An arginine on a surface loop of the target met the starting binder with its positive charge set among acidic side chains. The target was a tyrosine specific protein phosphatase domain-containing protein from Actinomycetes, and the binder was a two-helix miniprotein of 67 residues.

Target sequence: MSLLDDDPYLCHVCDGRRPAMDECSACAGRGRITSIGFVGTPWDEVAPGLWVGGHDYVDEAVGAGVQRAVVRDEFDVVVSLFSREGHGPDASVEHHAHRMPDARLEEEDLADVDRLARVVAARLDEGKRVLVRCQAGLNRSSLVAALALVHRGLAPQEAIDAIRAGRSPNCLFNRSFAAHVLARAAATS

Starting binder: DEKEERRKEFLEALEELLEDFLEELKEIIKRAEKKKDDKRGEEDLENMFERYFAMFEYLIKQYKKNR

Co-folded model of the target and the binder:
Amino acid sequence: MSLLDDDPYLCHVCDGRRPAMDECSACAGRGRITSIGFVGTPWDEVAPGLWVGGHDYVDEAVGAGVQRAVVRDEFDVVVSLFSREGHGPDASVEHHAHRMPDARLEEEDLADVDRLARVVAARLDEGKRVLVRCQAGLNRSSLVAALALVHRGLAPQEAIDAIRAGRSPNCLFNRSFAAHVLARAAATS
Amino acid sequence: DEKEERRKEFLEALEELLEDFLEELKEIIKRAEKKKDDKRGEEDLENMFERYFAMFEYLIKQYKKNR
Repeated sequence: MSLLDDDPYLCHVCDGRRPAMDECSACAGRGRITSIGFVGTPWDEVAPGLWVGGHDYVDEAVGAGVQRAVVRDEFDVVVSLFSREGHGPDASVEHHAHRMPDARLEEEDLADVDRLARVVAARLDEGKRVLVRCQAGLNRSSLVAALALVHRGLAPQEAIDAIRAGRSPNCLFNRSFAAHVLARAAATS
Repeated sequence: DEKEERRKEFLEALEELLEDFLEELKEIIKRAEKKKDDKRGEEDLENMFERYFAMFEYLIKQYKKNR
């Protein structure tokens, strides 16, 4: 077994193959993701009405430090898989708070994730604006958002691609979360 | 004064990230104890540490870049 086989930062998109720079947006051809920092925006629309976000962001435009992503009433529904005091949403906003760790999924986690994804899908079907957020806005929130898109008819890979294109190529860099999405067949029924 | 302001902002951001880390650590430990699965708990901790170390490194890099 080589040391490269144990590399925790092996690129989740190219699996270390090191394609040409423009063929892997996640690692730009390096084969590894060696730094996972803050996203440049508090939240991003990854599909019509569906937003993914975190609790902090860094706007590189002015060299600002870490900024707080505070939700008020920008969204009709907020799902928080991590929450911190002072980050909202306003009391009038429909809020589903369900803290879970950024770790391998257990059966009870899967049930909660599936339940929340169905809530998100239903609210999007009603034409509502939905934010799904976690701490960094990369893994837990993207998992729920991706599953919601699968419930709405996207193929699993299409759902992952949409989230990565809309927010960050590092969304779902937790390989067990991405594998969970990919194991779901597109909703055919 | 500008240096002091940026240092204060960095320390506040660092403190919030440390608080996030502590809260997630408590949750992972709680789940590992409930399941009595030490191997699973160790793996979950390793994954969480890798993520937070990367975030701490990024925060430090950002501070050095912008001061």

Every structure and outcome here was computed, with each verdict resting on a predicted interface and none on an experiment.

That arginine was Arg84, and it paired with Glu16 and Asp20 of the binder's first helix. The second helix lay against the target's Gly37, Phe38 and Phe173. Each step altered the baseline, meaning the best design so far, and was compared with it.

The first step changed the binder's Asp20 to Tyr and was predicted to weaken binding greatly. The aspartate had formed a salt bridge with the target's Arg84, hydrogen-bonded to Gln135 and rested against Phe82. The variant could not be placed reliably, so its contacts were unknown, but a large neutral ring probably suited this polar spot poorly.

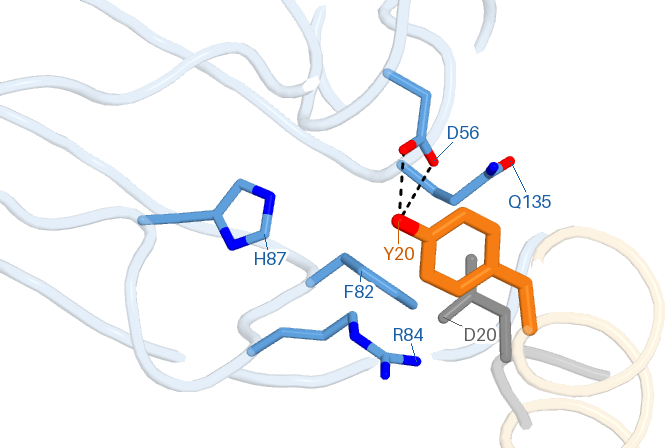
Asp20 to Tyr near the target's Asp56, Phe82, Arg84 and Gln135, with the old side chain gray, the new one orange and target residues blue. Only one of the repeated predictions is pictured each time, with dashes for its possible hydrogen bonds; the discussion ignores those that don't recur across predictions.

Step two combined Glu24 to Pro with Lys65 to Tyr, and was expected to hurt badly. The binder's Glu24 had paired with the target's Arg140, while its Lys65 only grazed the target's Glu60. No trustworthy complex emerged. Proline was the likelier culprit, since it removes the charge and disrupts a helix's backbone hydrogen bonding, but neither substitution was tested alone.

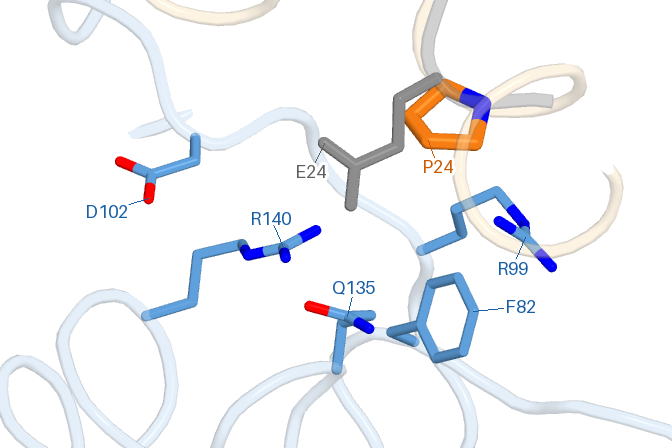
Glu24 to Pro, laid onto the baseline's pose, near the target's Phe82, Arg99 and Arg140.

In step three, Asp20 to Tyr came with Tyr58 to Phe, and predicted binding weakened sharply. The binder's Tyr58 had lain against the target's Gly37 and Phe38, and the variant's placement was uncertain. Because Tyr20 alone had done similar damage, this said little about removing the hydroxyl at position 58.

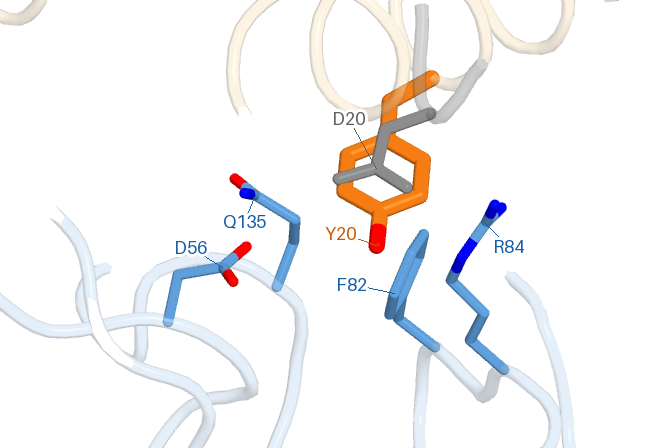
Asp20 to Tyr beside the target's Asp56, Phe82, Arg84 and Gln135.

Step four changed Glu43 to Ser and Asn47 to Gln, a pair predicted to strengthen binding. Neither original residue had kept a consistent hold on the target. Now Gln47 reached the target's Pro8, Ser43 brushed its Asp6, and the binder's Glu50 settled against the target's Tyr9. The longer amide may have bridged a gap, and losing a negative charge near an aspartate may have helped, though the credit could not be divided. Both substitutions entered the baseline.

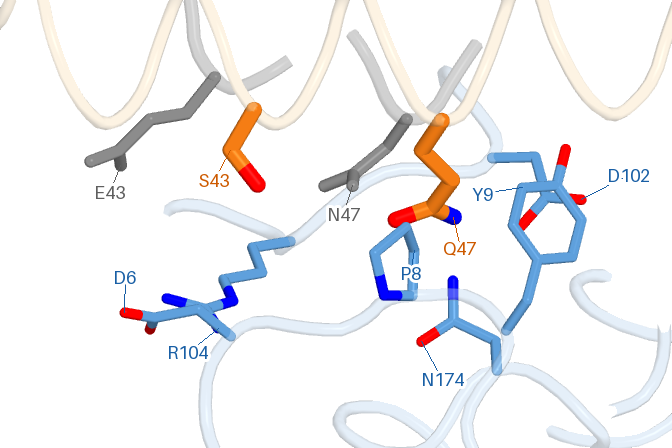
Asn47 to Gln and Glu43 to Ser, with the target's Asp6, Pro8, Tyr9 and Asp102.

Step five, Met55 to Tyr, was expected to hurt a great deal. The binder's methionine had made only light contact with the target's Phe38, Gln135 and Ala136, and the variant found no dependable position. Perhaps a flexible chain fitted this space better than a rigid ring.

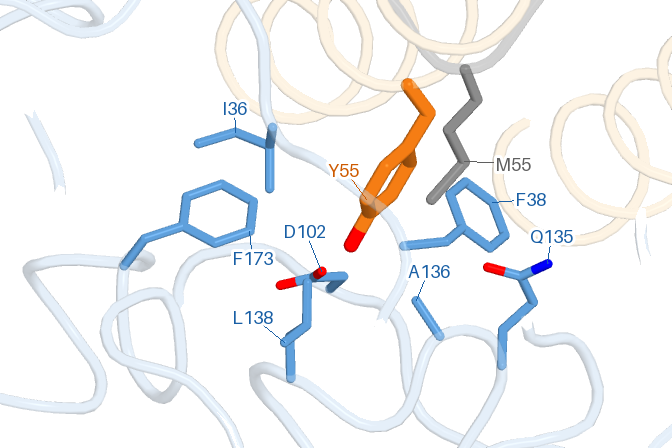
Met55 to Tyr among the target's Ile36, Phe38, Gln135 and Ala136.

For step six, Glu16 to Asp, the prediction was essentially unchanged. The shorter acid kept the salt bridges to the target's Arg68 and Arg84, and still sat near the like charge of Asp56. Elsewhere, contacts with the target's Pro101 and Ala103 dropped away at no evident cost. The baseline kept Glu16.

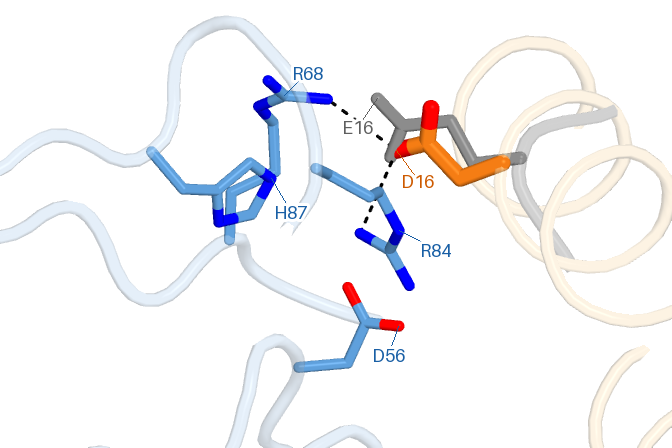
Glu16 to Asp with the target's Asp56, Arg68 and Arg84.

Step seven changed Tyr58 to His and was predicted to strengthen binding. Like the tyrosine, the histidine nestled against the target's Phe38 and Val58, but it added hydrogen bonds to the Phe38 backbone and to Glu60. Further along the helix, the binder's Gln62 engaged the target's Val58 and Glu60, and its Asn66 bonded to the backbone of the target's Gly63. A smaller ring with polar nitrogens seemed to suit this mix of greasy and polar groups. His58 was carried forward.

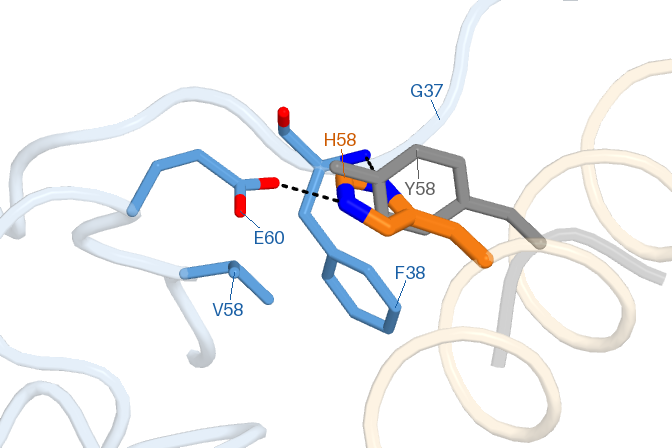
Tyr58 to His beside the target's Gly37, Phe38, Val58 and Glu60.

Step eight, Arg40 to Tyr together with Tyr52 to Trp, was expected to hurt severely. The binder's Arg40 had leaned on the target's Arg104 despite their like charges, and its Tyr52 had touched the target's Gln135. With no reliable model of the complex, the loss could not be assigned to either new ring.

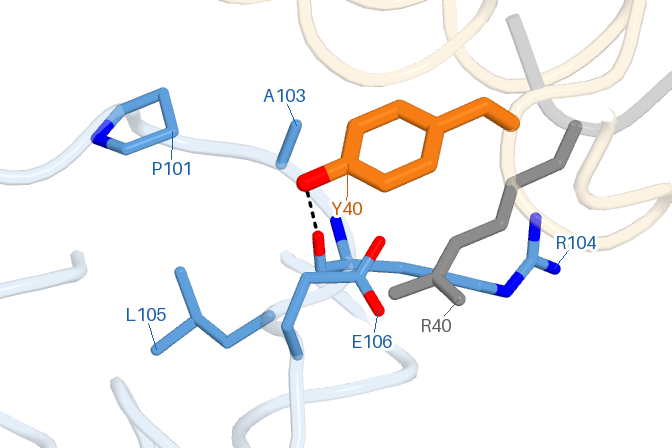
Arg40 to Tyr near the target's Ala103, Arg104 and Glu106.

In step nine, Ala13 to Asp was predicted to weaken binding. The alanine had just skimmed the target's Val66, whereas the aspartate pressed against it. Closer contact was no advantage here, presumably because a carboxylate gives up water and gets nothing back from a hydrophobic neighbour.

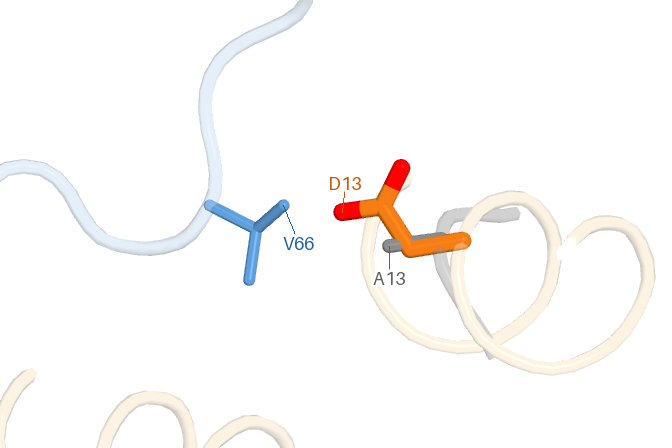
Ala13 to Asp next to the target's Val66.

Step ten changed Asp20 to Val, which was expected to hurt. Valine still touched the target's Phe82, Arg84 and Gln135, and it removed the like-charge clash with Asp56, but the salt bridge and hydrogen bond were gone. The binder's Gln47 and Tyr52 also lost contacts, although its Glu50 gained a hydrogen bond to the target's Tyr9. Taken with the tyrosine result, this suggested that position 20 needed its polar bonds, and that bulk made matters worse.

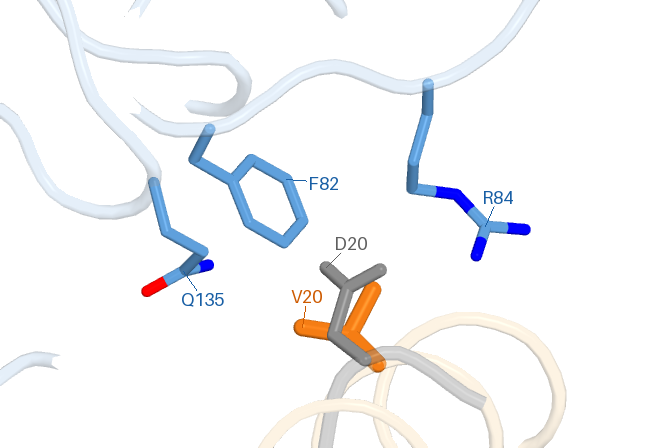
Asp20 to Val with the target's Phe82, Arg84 and Gln135.

Step eleven paired Glu16 to Lys with Glu46 to Leu and left predicted binding about where it was. Lysine gave up the salt bridges to the target's Arg68 and Arg84 while still lying against Arg84. The binder's position 46 traded a faint touch on the target's Tyr9 for one on Pro8. The contacts did not fully explain this tolerance, though relief from the target's Asp56 may have offset the loss. Neither substitution was kept.

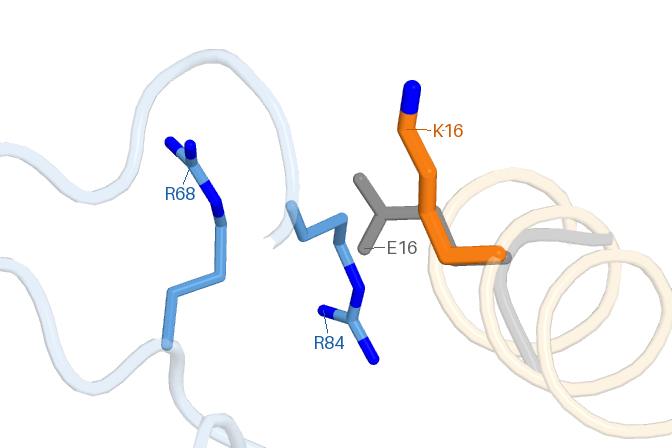
Glu16 to Lys near the target's Arg68 and Arg84.

Step twelve, Ala54 to Ser, was expected to help. The alanine had sat against the target's Ser35 and Ile36. Serine stayed on Ile36 and added a hydrogen bond to the backbone of Gly37, while the binder's Gln47 gained one to the target's Asp102. A small hydroxyl apparently satisfied the loop backbone without crowding it. Ser54 joined the baseline.

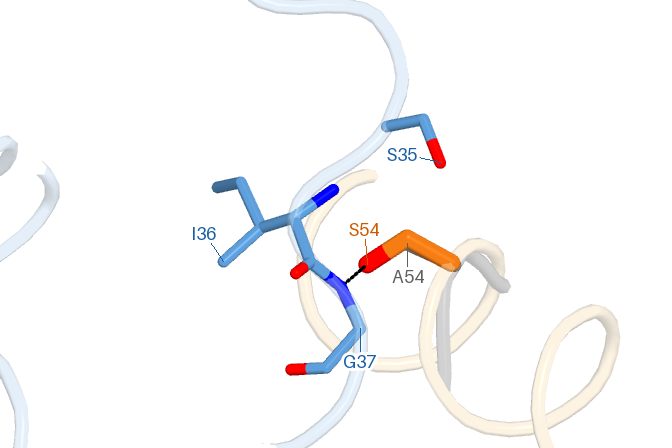
Ala54 to Ser against the target's Ser35, Ile36 and Gly37.

In step thirteen, Gln47 to Asn with Met55 to Tyr was predicted to weaken binding. The shorter amide left the target's Asp102, Phe173 and Asn174 for Tyr9 and Arg32. Methionine, by now fitted against the target's Gly37, Phe38, Gln135 and Ala136, gave way to a tyrosine touching only Phe38 and Ala136. Contacts along the binder's first helix shifted too, and either substitution could have contributed.

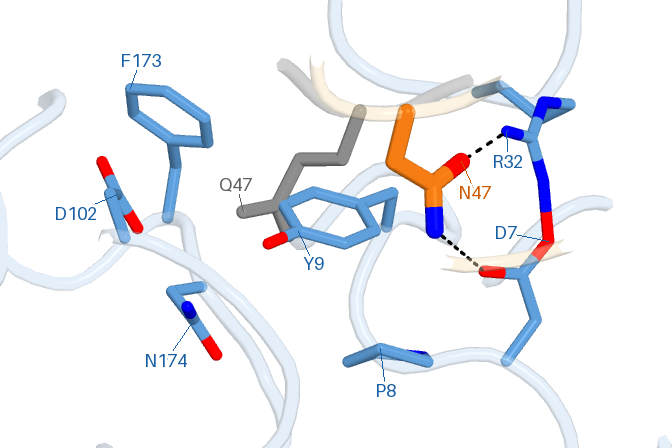
Gln47 to Asn with the target's Tyr9, Arg32, Asp102, Phe173 and Asn174.

Step fourteen joined Met55 to Tyr with Asn66 to Ser and was expected to hurt. Tyrosine again lost touch with the target's Gly37 and Gln135, and serine no longer bonded to its Gly63 backbone. As in the previous step, the binder's Ala13, Asp20 and Glu24 each lost contact with a neighbour on the target. That shared pattern suggested the ring was nudging the binder out of place, though Ser66 may have added to the cost.

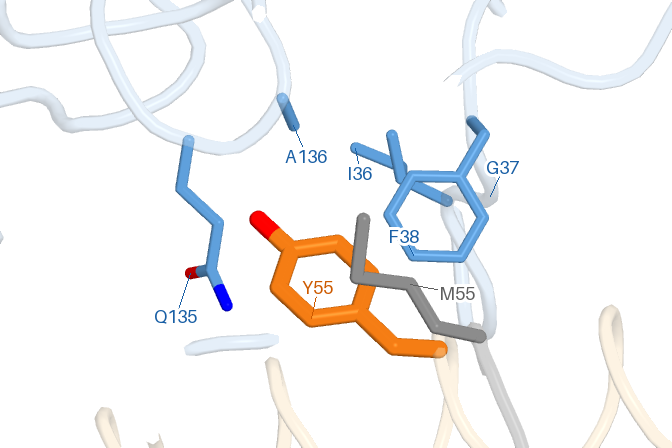
Met55 to Tyr beside the target's Gly37, Phe38, Gln135 and Ala136.

Step fifteen, Arg40 to Val, made no clear difference to predicted binding. Valine had no lasting contact with the target, so both the packing against Arg104 and the repulsion from it vanished, perhaps cancelling out. The arginine looked dispensable, which pointed to the added rings as the trouble in step eight. The baseline stayed as it was.

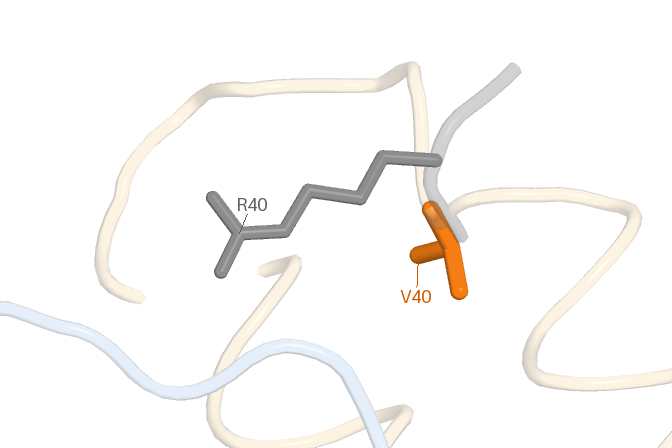
Arg40 to Val, with the baseline binder laid onto the new pose and no target residue close enough to draw.

The best design was therefore the one from step twelve, carrying Glu43 to Ser, Asn47 to Gln, Ala54 to Ser and Tyr58 to His. It was predicted to bind far more strongly than the start, with a confidently modelled interface.

Final binder: DEKEERRKEFLEALEELLEDFLEELKEIIKRAEKKKDDKRGESDLEQMFERYFSMFEHLIKQYKKNR

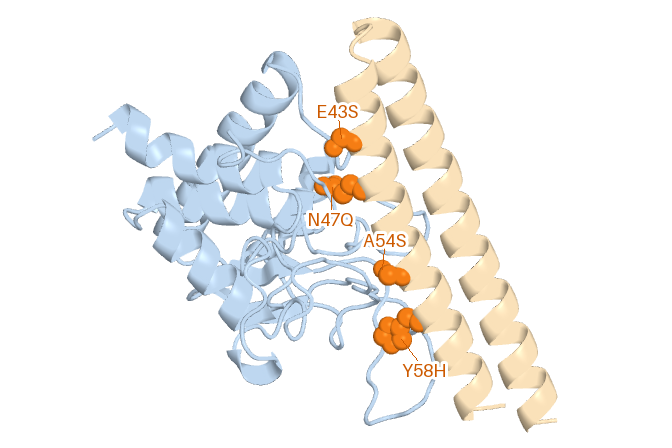
The whole final complex, with the target pale blue, the binder pale orange and the side chains that differ from the start as orange spheres.

For this target, the predictions favored a small acid at binder position 20, bonded to the target's Arg84 and Gln135. On the second helix they favored serine at 54 and histidine at 58, both bonding to the backbone of the target's Gly37–Phe38 loop, with flexible methionine between them at 55. Glutamine at 47, reaching the target's Asp102 and Phe173, and serine at 43 were favored as a pair. Binder positions 16 and 40 appeared more forgiving.

The predictions argued against a neutral replacement at 20, tyrosine at 55 and an acid at 13 facing the target's Val66. Less certainly, they argued against proline at 24, where glutamate paired with the target's Arg140, and against larger rings at 40 and 52 together. Overall, they favored modestly sized polar side chains that found a hydrogen-bonding partner over added aromatic bulk.